# Fitting a minibinder to a charged helical surface

How can a small protein grip a surface where nonpolar patches lie among charged side chains? Covering the patches sheds water favorably, but burying a charge without a partner is costly. This site on pimeloyl-ACP methyl ester carboxylesterase from Actinomycetes poses that problem, mixing proline, leucine and aromatic residues with arginines and acids, mostly on helices.

Target sequence: MKPRIVFVHGLASSYESTWARYGWPELIEDLGGEAVPFELPGHGTSPIEPGDDAAAVDALLAFTAGNNADTAVGFSAGSLLLLRAAARKPDAFARLVLTGVGDGMWNSGEGLRRIADAFERDEPIEDPGLRMLATMARSAGNDPKKVSAFIRGVPRQPSPKALRAIEASVLIVLGDKDDVGPADALLGNLQTARLVSLPGTDHYKTPSDPRAFGAVSRFLSD

Starting binder, 89 residues: MKSVKYLMLRAFARRFARYFKDDLGVSDDEYKIFFIENDDGTYTFELEYKDNLLFFVTFNDDDFEDDEDAYEKMNELFEIFVEIVTKYL

Computed backbone of the complex, before any changes:
């Protein structure tokens, strides 16, 4: 049986839009594995009701165990869900790839609230960035109101103590133009972690950057 | 098992082909990009228009100093492909 690797997409996205369209399943196949998608609560056809992070973490851990996987790859909100799962069960993963994640996400409550507010309203969204995100959400096959419910349920991210308990070997992949950065505090609180910085890459370009494919390939081949 | 260099170059070829389709609106039926691993361990990128070869380049592992050098060289190849295609648009 091929080793299975769990993929967790980003906020308002999907497995297809974050990963598969860029060739990540083919990369994993070329490495001798199989990519298996976990869809976030409130997204796509996920059977998991949004708004209850403890249930989302339970579901992710059960999905991972049910696939006999010990390795997972996340983007943005997907990376944070993986971190919360690993903090809850420190031996759940042997390896984690966390893309598009940084220290700024520990203080992002106001930004998340603005997204949720915009997604819940039936009125036109005036902010161009929020309008783009709403368009992306619908194009990825999401109901914005369910995505909003997911956002409302996002808890505080793991404490330094919780991060230090994580046993996984962690690769962080972060663009140097990604506003969620830097990742110095995150990196410093993980037992076994390293950072690959992508020069010139912003948040949304990270999963499609060929250098991310290279970095992940090296990490998973070790 | 495929090398890290192969996997990175293959990912770039996919990103390049997607740009043609999504950003330039070029039909997959007209322009084709091929990424080929040759028997001697070299890698070839080809650009075809209606089955006519317009351009190709071949790299070996030693043509790249590191990942950033490979990325930069692939960006240069990208610009060449864009220039060729835009002559026909």
């Amino acid at each position: 049986m091929k080793p299975r690797i769990v993929f967790v997409h980003g906020l308002a996205s999907s497995y297809e839009s974050t990963w598969a369209r860029y060739g990540w399943p083919e990369l994993i196949e070329d490495l001798g594995g199989e990519a298996v998608p976990f869809e976030l609560p409130g997204h796509g056809t996920s059977p998991i009701e949004p708004g209850d992070d403890a249930a989302a973490v339970d579901a992710l851990l059960a999905f991972t165990a049910g696939n006999n996987a010990d390795t997972a790859v996340g983007f943005s909100a997907g990376s944070l869900l993986l971190l919360r799962a690993a903090a809850r069960k420190p031996d759940a993963f042997a390896r984690l790839v966390l893309t598009g994640v940084g220290d700024g996400m520990w203080n992002s409550g106001e930004g998340l609230r603005r997204i949720a507010d915009a997604f819940e309203r039936d009125e036109p969204i005036e902010d161009p960035g929020l309008r783009m995100l709403a368009t992306m959400a619908r194009s990825a096959g999401n109901d914005p109101k369910k995505v909003s419910a997911f956002i409302r349920g996002v808890p505080r991210q793991p404490s330094p103590k919780a991060l230090r308990a994580i046993e996984a070997s962690v690769l962080i992949v972060l663009g140097d133009k990604d506003d969620v950065g830097p990742a110095d505090a995150l990196l410093g609180n993980l037992q076994t972690a390293r950072l690959v910085s992508l020069p010139g890459t912003d948040h949304y370009k990270t999963p499609s950057d060929p250098r991310a494919f290279g970095a992940v390939s090296r990490f998973l081949s070790d | 098992m495929k090398s890290v260099k192969y996997l990175m170059l293959r990912a770039f070829a996919r990103r390049f082909a997607r740009y043609f389709k999504d950003d330039l609106g070029v039909s997959d039926d007209e322009y084709k990009i091929f990424f080929i691993e040759n028997d001697d361990g070299t890698y070839t990128f080809e650009l075809e228009y209606k089955d006519n070869l317009l351009f190709f380049v071949t790299f070996n592992d030693d043509d790249f100093e590191d990942d950033e050098d490979a990325y930069e060289k692939m960006n240069e190849l990208f610009e060449i492909f864009v220039e060729i295609v835009t002559k026909y648009l």

Nothing was measured in a lab: the structures and the effects of swaps are all computed. Each mutant is made from, and compared with, the best design so far, called the incumbent. Swaps always refer to binder residues.

## Mutant 1

How does the starting binder respond to A11G, D28E and E68Q?

Result: The mutant underperforms in silico. In the incumbent, A11 on helix 1 rests against target P210 and F213, E68 on helix 2 forms a salt bridge with target R211, and loop residue D28 has no lasting contact. Glycine gives up a methyl group and glutamine a charge. Either could matter, but the mutant has no reliable pose to inspect.

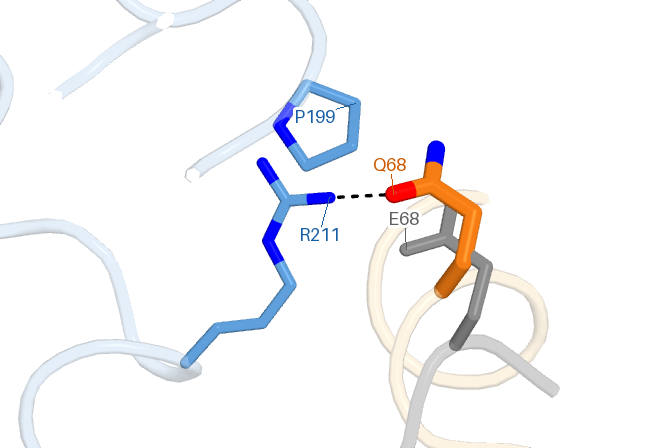
E68Q near target P199 and R211, with the old side chain gray, the new one orange and target residues blue. Only one of the repeated predictions is pictured each time, with dashes for its possible hydrogen bonds; the description keeps to bonds found in a majority of the models.

## Mutant 2

What does M8Q, in helix 1, do alone?

Result: It is predicted to diminish binding. Binder M8 lies against target P210 and R211, and with glutamine the binding mode becomes uncertain. The side chains have similar reach, so the likely problem is polarity: a proline ring offers an amide no hydrogen bond to replace those made with water.

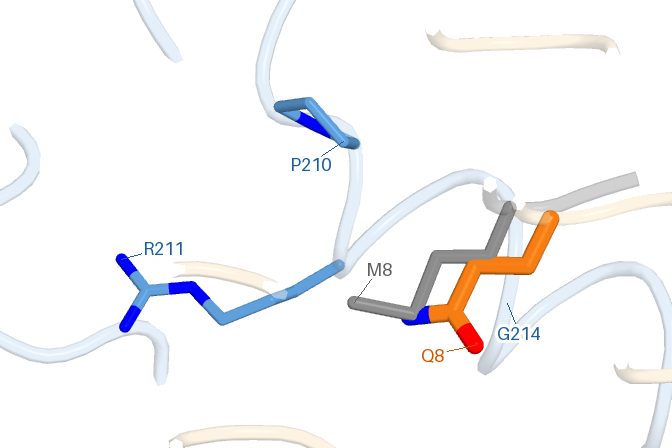
M8Q beside target P210, R211 and G214.

## Mutant 3

What happens when V4L accompanies M8Q?

Result: The pair comes out behind in the prediction. Binder V4, early in helix 1, touches target G214, S217 and R218. Leucine keeps it nonpolar and adds reach, but no dependable pose emerges. Since M8Q is unfavorable alone, this says little about leucine.

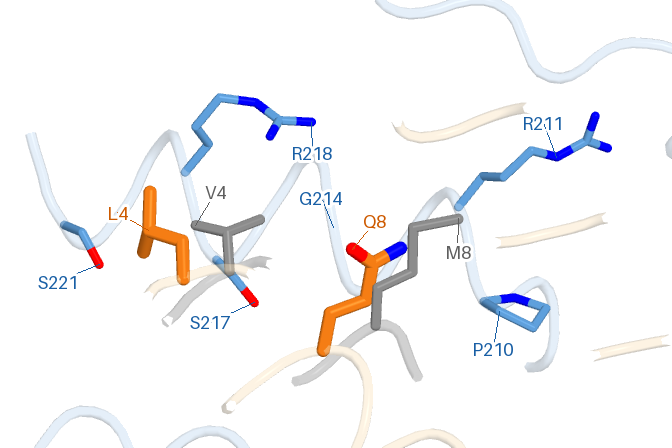
V4L and M8Q near target P210, R211, G214, S217 and R218.

## Mutant 4

How do M8Q and E68Q fare together?

Result: This is a predicted loss, with no trustworthy placement on the target. Both original binder residues meet target R211, methionine by packing and glutamate by charge pairing. Two neutral amides plausibly serve it less well, though the share due to E68Q is unknown.

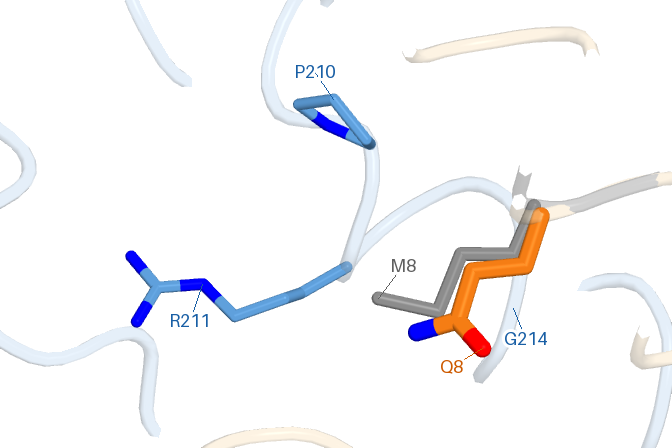
M8Q with target P210, R211 and G214.

## Mutant 5

What follows from A11G, R14G and D28E?

Result: The mutant is a poorer predicted binder. The glycines remove binder A11's packing on target P210 and F213 and binder R14's on target G23 and E26, while D28E lengthens an acid with no steady partner. Glycine can also loosen a helix, but the pose is too uncertain to identify a cause.

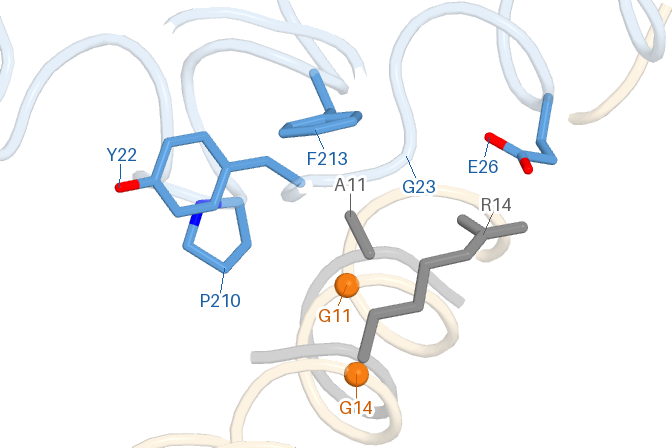
R14G and A11G near target Y22, G23, E26, P210 and F213, with the mutant laid onto the earlier design's pose.

## Mutant 6

What is the effect of K2L, A11R and R14F?

Result: Together they are predicted to diminish binding, and no clear pose is found. Leucine removes the charge of binder K2, a loop residue lying against target D30. Arginine puts a long, charged chain where alanine met target P210 and F213, and phenylalanine brings a nonpolar ring near target E26. Crowding or mismatched polarity could each contribute.

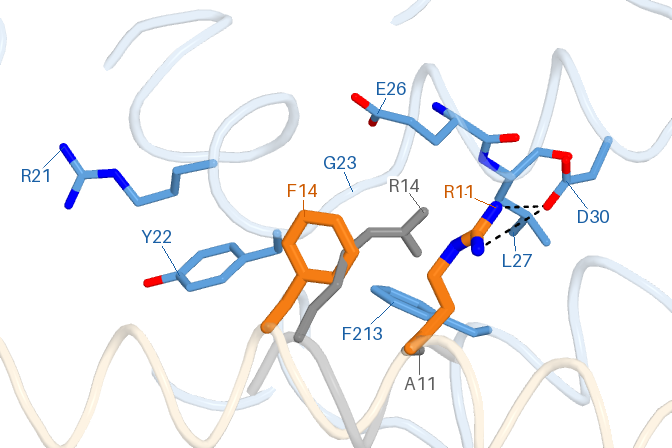
A11R and R14F among target Y22, G23, E26, L27 and F213.

## Mutant 7

How do the helix 1 swaps R14S and D22E compare with the incumbent?

Result: They come out behind in the prediction. Serine is probably too short to reproduce binder R14's contacts with target G23 and E26. Glutamate keeps the charge that binder D22 pairs with target R21, but without a credible pose the survival of that bridge is unknown.

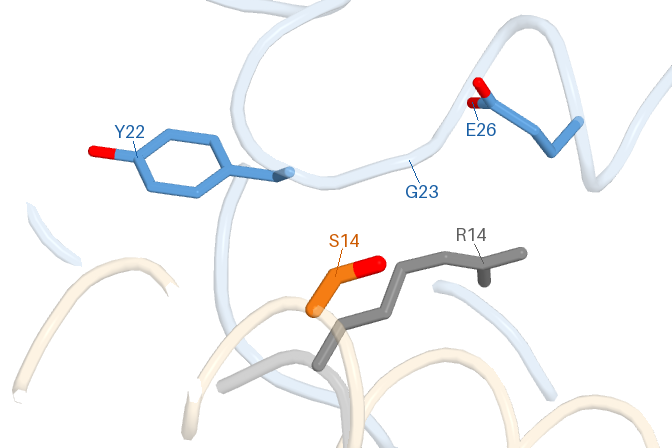
R14S near target Y22, G23 and E26.

## Mutant 8

What do M1Y, F12Y and D22Q do?

Result: They give a predicted loss and an unresolved binding mode. Binder M1 only grazes target D30 and L31. F12Y adds a hydroxyl to a ring lying on target P210, and D22Q removes the charge paired with target R21. The latter two alter more substantial contacts, but neither is isolated.

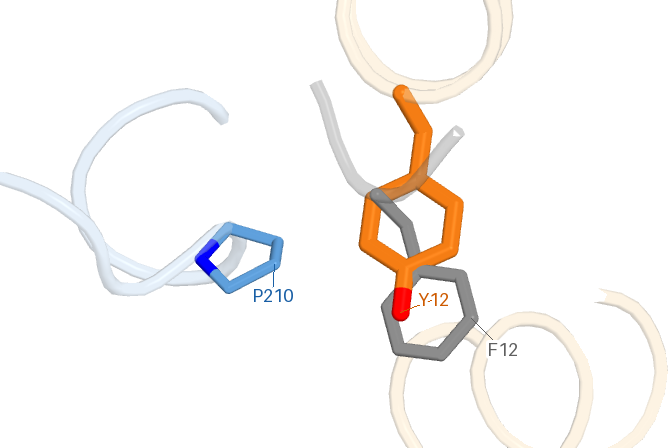
F12Y beside target P210.

## Mutant 9

What comes of pairing L7H with D22E?

Result: The mutant outperforms in silico by a wide margin and becomes the incumbent. Binder L7, in helix 1, touched target L27, D30 and L31. Histidine keeps L27 and D30 and trades L31 for S217, while binder E22 preserves the bridge to target R21.

A ring that can both pack and hydrogen-bond may suit this partly polar patch. D22E also appeared in mutant 7, which makes histidine the tempting explanation, but neither swap is tested alone.

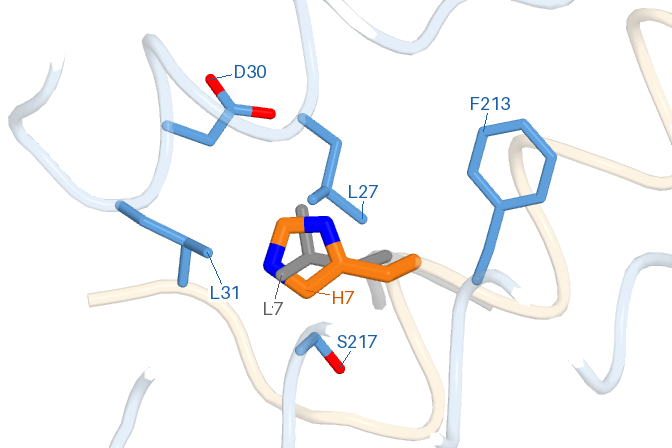
L7H among target L27, D30, L31, F213 and S217.

## Mutant 10

How does this incumbent respond to H7F, A11R and R14Y?

Result: It suffers a large predicted loss, with no reliable pose. Phenylalanine removes binder H7's polar nitrogens beside target D30 and S217. Arginine again replaces the small alanine facing target P210 and F213, and tyrosine puts a broad ring where binder R14 met target G23. The helix may no longer fit closely against the target.

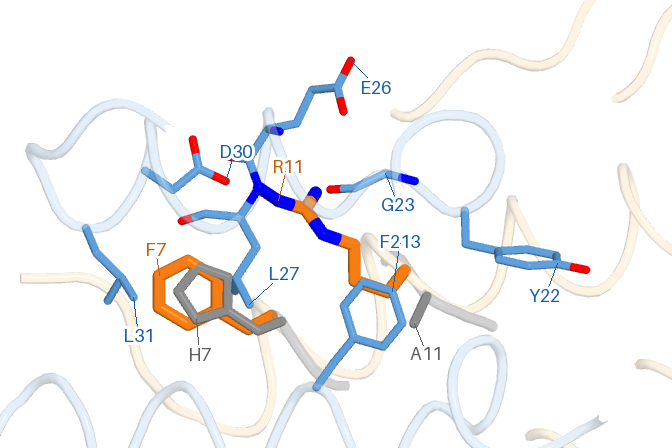
H7F and A11R near target Y22, E26, L27, D30 and F213.

## Mutant 11

What happens with V4L, A11G and R14G together?

Result: The mutant is a better predicted binder, and all three swaps carry forward. The pose shifts. Binder L4 keeps valine's contact with target G214 but not R218. Binder G11 leaves target P210 and F213 and makes a backbone-to-backbone hydrogen bond with target Y22, while binder G14 only brushes target R21 and Y22.

Elsewhere, binder M1 settles on target D30, binder K2 makes a backbone hydrogen bond to D30, and binder H7 reaches target E26 instead of S217. Binder M8 loses target R211, and binder R15 loses target P210.

Smaller side chains may let the helix reseat. Yet each swap appeared in an earlier losing mutant, so their value seems to depend on context, possibly including H7 and E22.

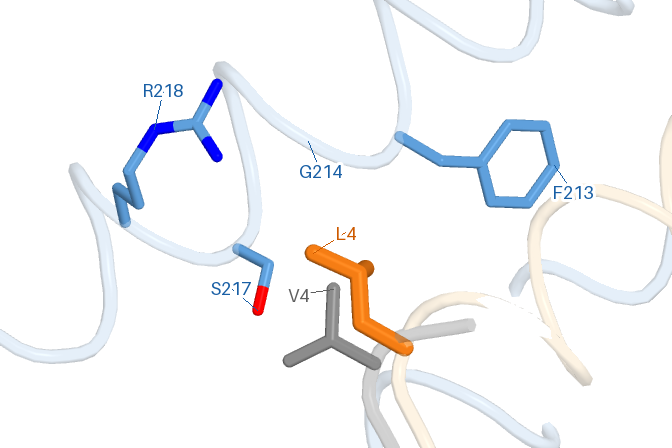
V4L near target F213, G214, S217 and R218, with the old binder laid onto the new pose.

## Mutant 12

What does I36V, in the first strand, do?

Result: Predicted binding is essentially unchanged, and the swap is not kept. Neither side chain makes steady contact with the target, and both suit a strand, so trimming one carbon plausibly matters little.

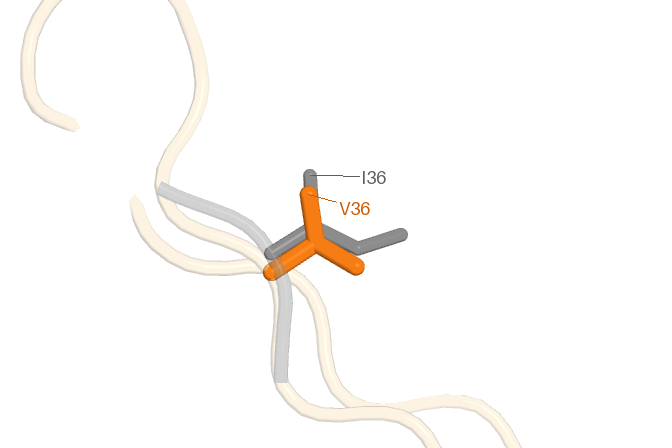
I36V, with no target residue close enough to draw.

## Mutant 13

How do F12L and D67N fare?

Result: The mutant underperforms in silico. Binder F12 lay on target P210, while binder D67, on helix 2, touched target R211 and formed a salt bridge with target R218. Neither replacement holds a steady contact, consistent with losing a broad ring and a charge.

Binder G11's bond to target Y22 and binder E68's packing on target R211 also disappear. Binder K21 gains packing and a hydrogen bond to the backbone of target S139, evidently too little to compensate.

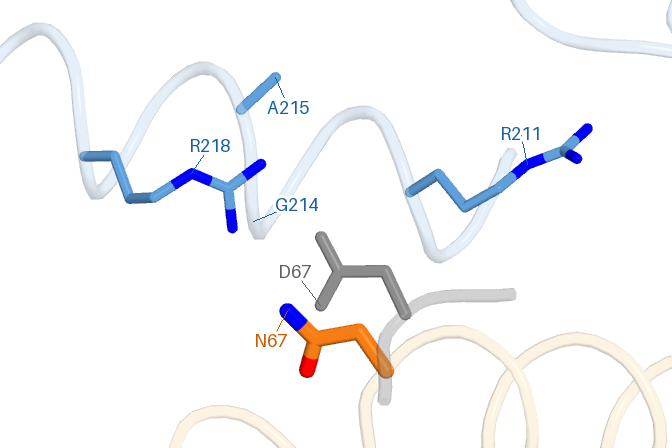
D67N near target R211, G214, A215 and R218.

## Mutant 14

What is the effect of K2F, in the N-terminal loop?

Result: It is predicted to diminish binding sharply, leaving no dependable pose. Binder K2 bonds to target D30 through its backbone, which phenylalanine also has, so that contact does not explain the drop. Losing a positive charge near the acid, or adding an awkward ring, might.

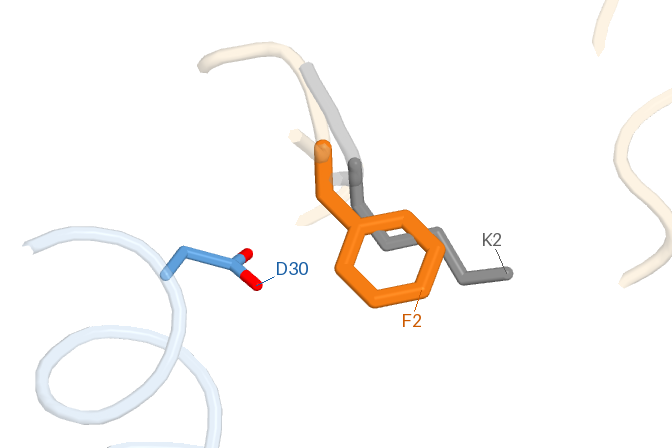
K2F beside target D30.

## Mutant 15

What follows from M8R and Y71W?

Result: The pair comes out far behind in the prediction, and its placement is uncertain. Binder M8 covered target P210, and binder Y71, on helix 2, lay across target D209, P210 and R211. Arginine brings positive charge near target R211, echoing the trouble with a polar residue in mutant 2, while tryptophan may crowd the same patch.

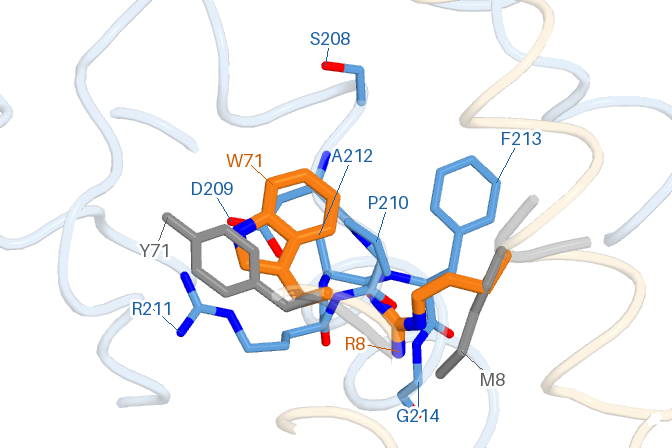
Y71W and M8R near target D209, P210 and R211, with the mutant laid onto the earlier design's pose.

## Mutant 16

What does R15A, in helix 1, change?

Result: The prediction is about level, so the incumbent stays. Binder R15 packs against target K205 and S208, hydrogen-bonding to the K205 backbone and to S208. Alanine merely skims target Y22 and S208. Relief of the repulsion between arginine and lysine may offset the lost bonds.

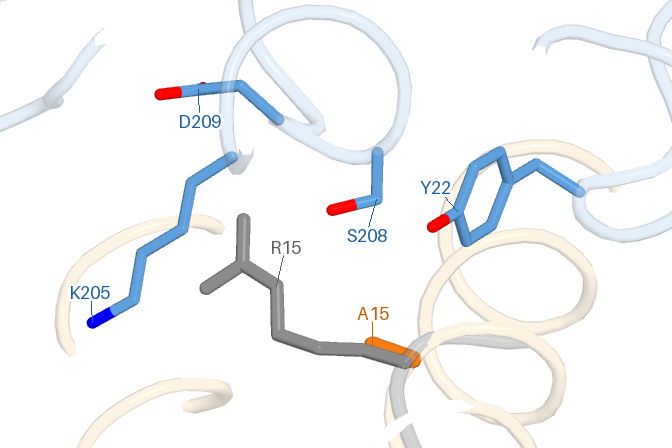
R15A near target Y22, K205, S208 and D209.

## Mutant 17

How does A70I, in helix 2, compare with the incumbent?

Result: It is a predicted gain and is kept. Alanine had no steady contact, whereas isoleucine reaches target P210, probably improving the nonpolar cover of its ring. Binder L4 also picks up target S217.

The gain comes even though binder M74 leaves target P210, and binder G11 and R18 lose their hydrogen bonds to the backbones of target Y22 and Y204, respectively. Those bonds therefore appear dispensable.

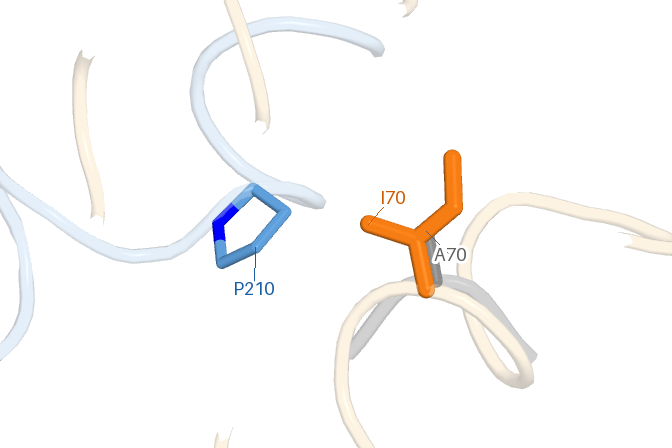
A70I beside target P210.

## What this target wants from a binder

Mutant 17 is the overall best, carrying V4L, L7H, A11G, R14G, D22E and A70I. It is a far better predicted binder than the start, with a confidently modelled interface.

Final sequence: MKSLKYHMLRGFAGRFARYFKEDLGVSDDEYKIFFIENDDGTYTFELEYKDNLLFFVTFNDDDFEDDEDIYEKMNELFEIFVEIVTKYL

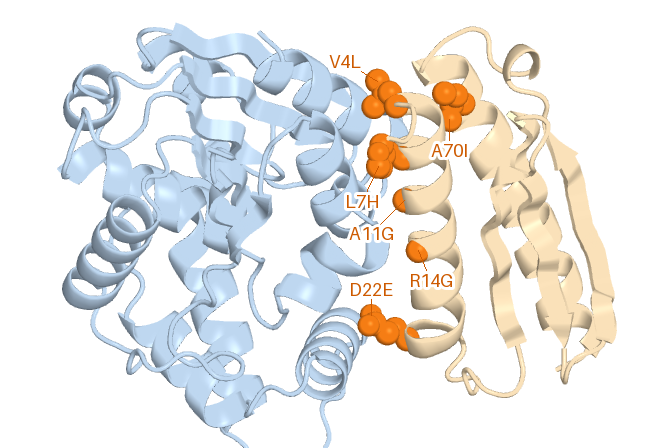
The final complex, with the target pale blue, the binder pale orange and side chains that differ from the start as orange spheres.

The predictions favor nonpolar cover for target P210, supplied by binder M8, F12, I70 and Y71. Single swaps support methionine over glutamine at position 8 and isoleucine over alanine at 70. Around this patch, the favored design pairs acids with the target's arginines: binder E22 with R21, D67 with R218 and E68 with R211. Every mutant that neutralized one of these acids fell behind, though always alongside other swaps.

Near target D30, the predictions favor keeping binder K2 and a polar ring at position 7, where histidine finally packs on target E26, L27 and D30 and hydrogen-bonds to D30. Leucine at binder position 4, against target G214 and S217, and glycines at 11 and 14 are favored as a set, and only once H7 and E22 are present. Binder R15 and I36 tolerate the smaller replacements tried.

The clearest things to avoid are a polar side chain at binder position 8 and phenylalanine at 2. Arginine at 11 and aromatic rings at 14 are also suspect, although that evidence comes only from combined swaps.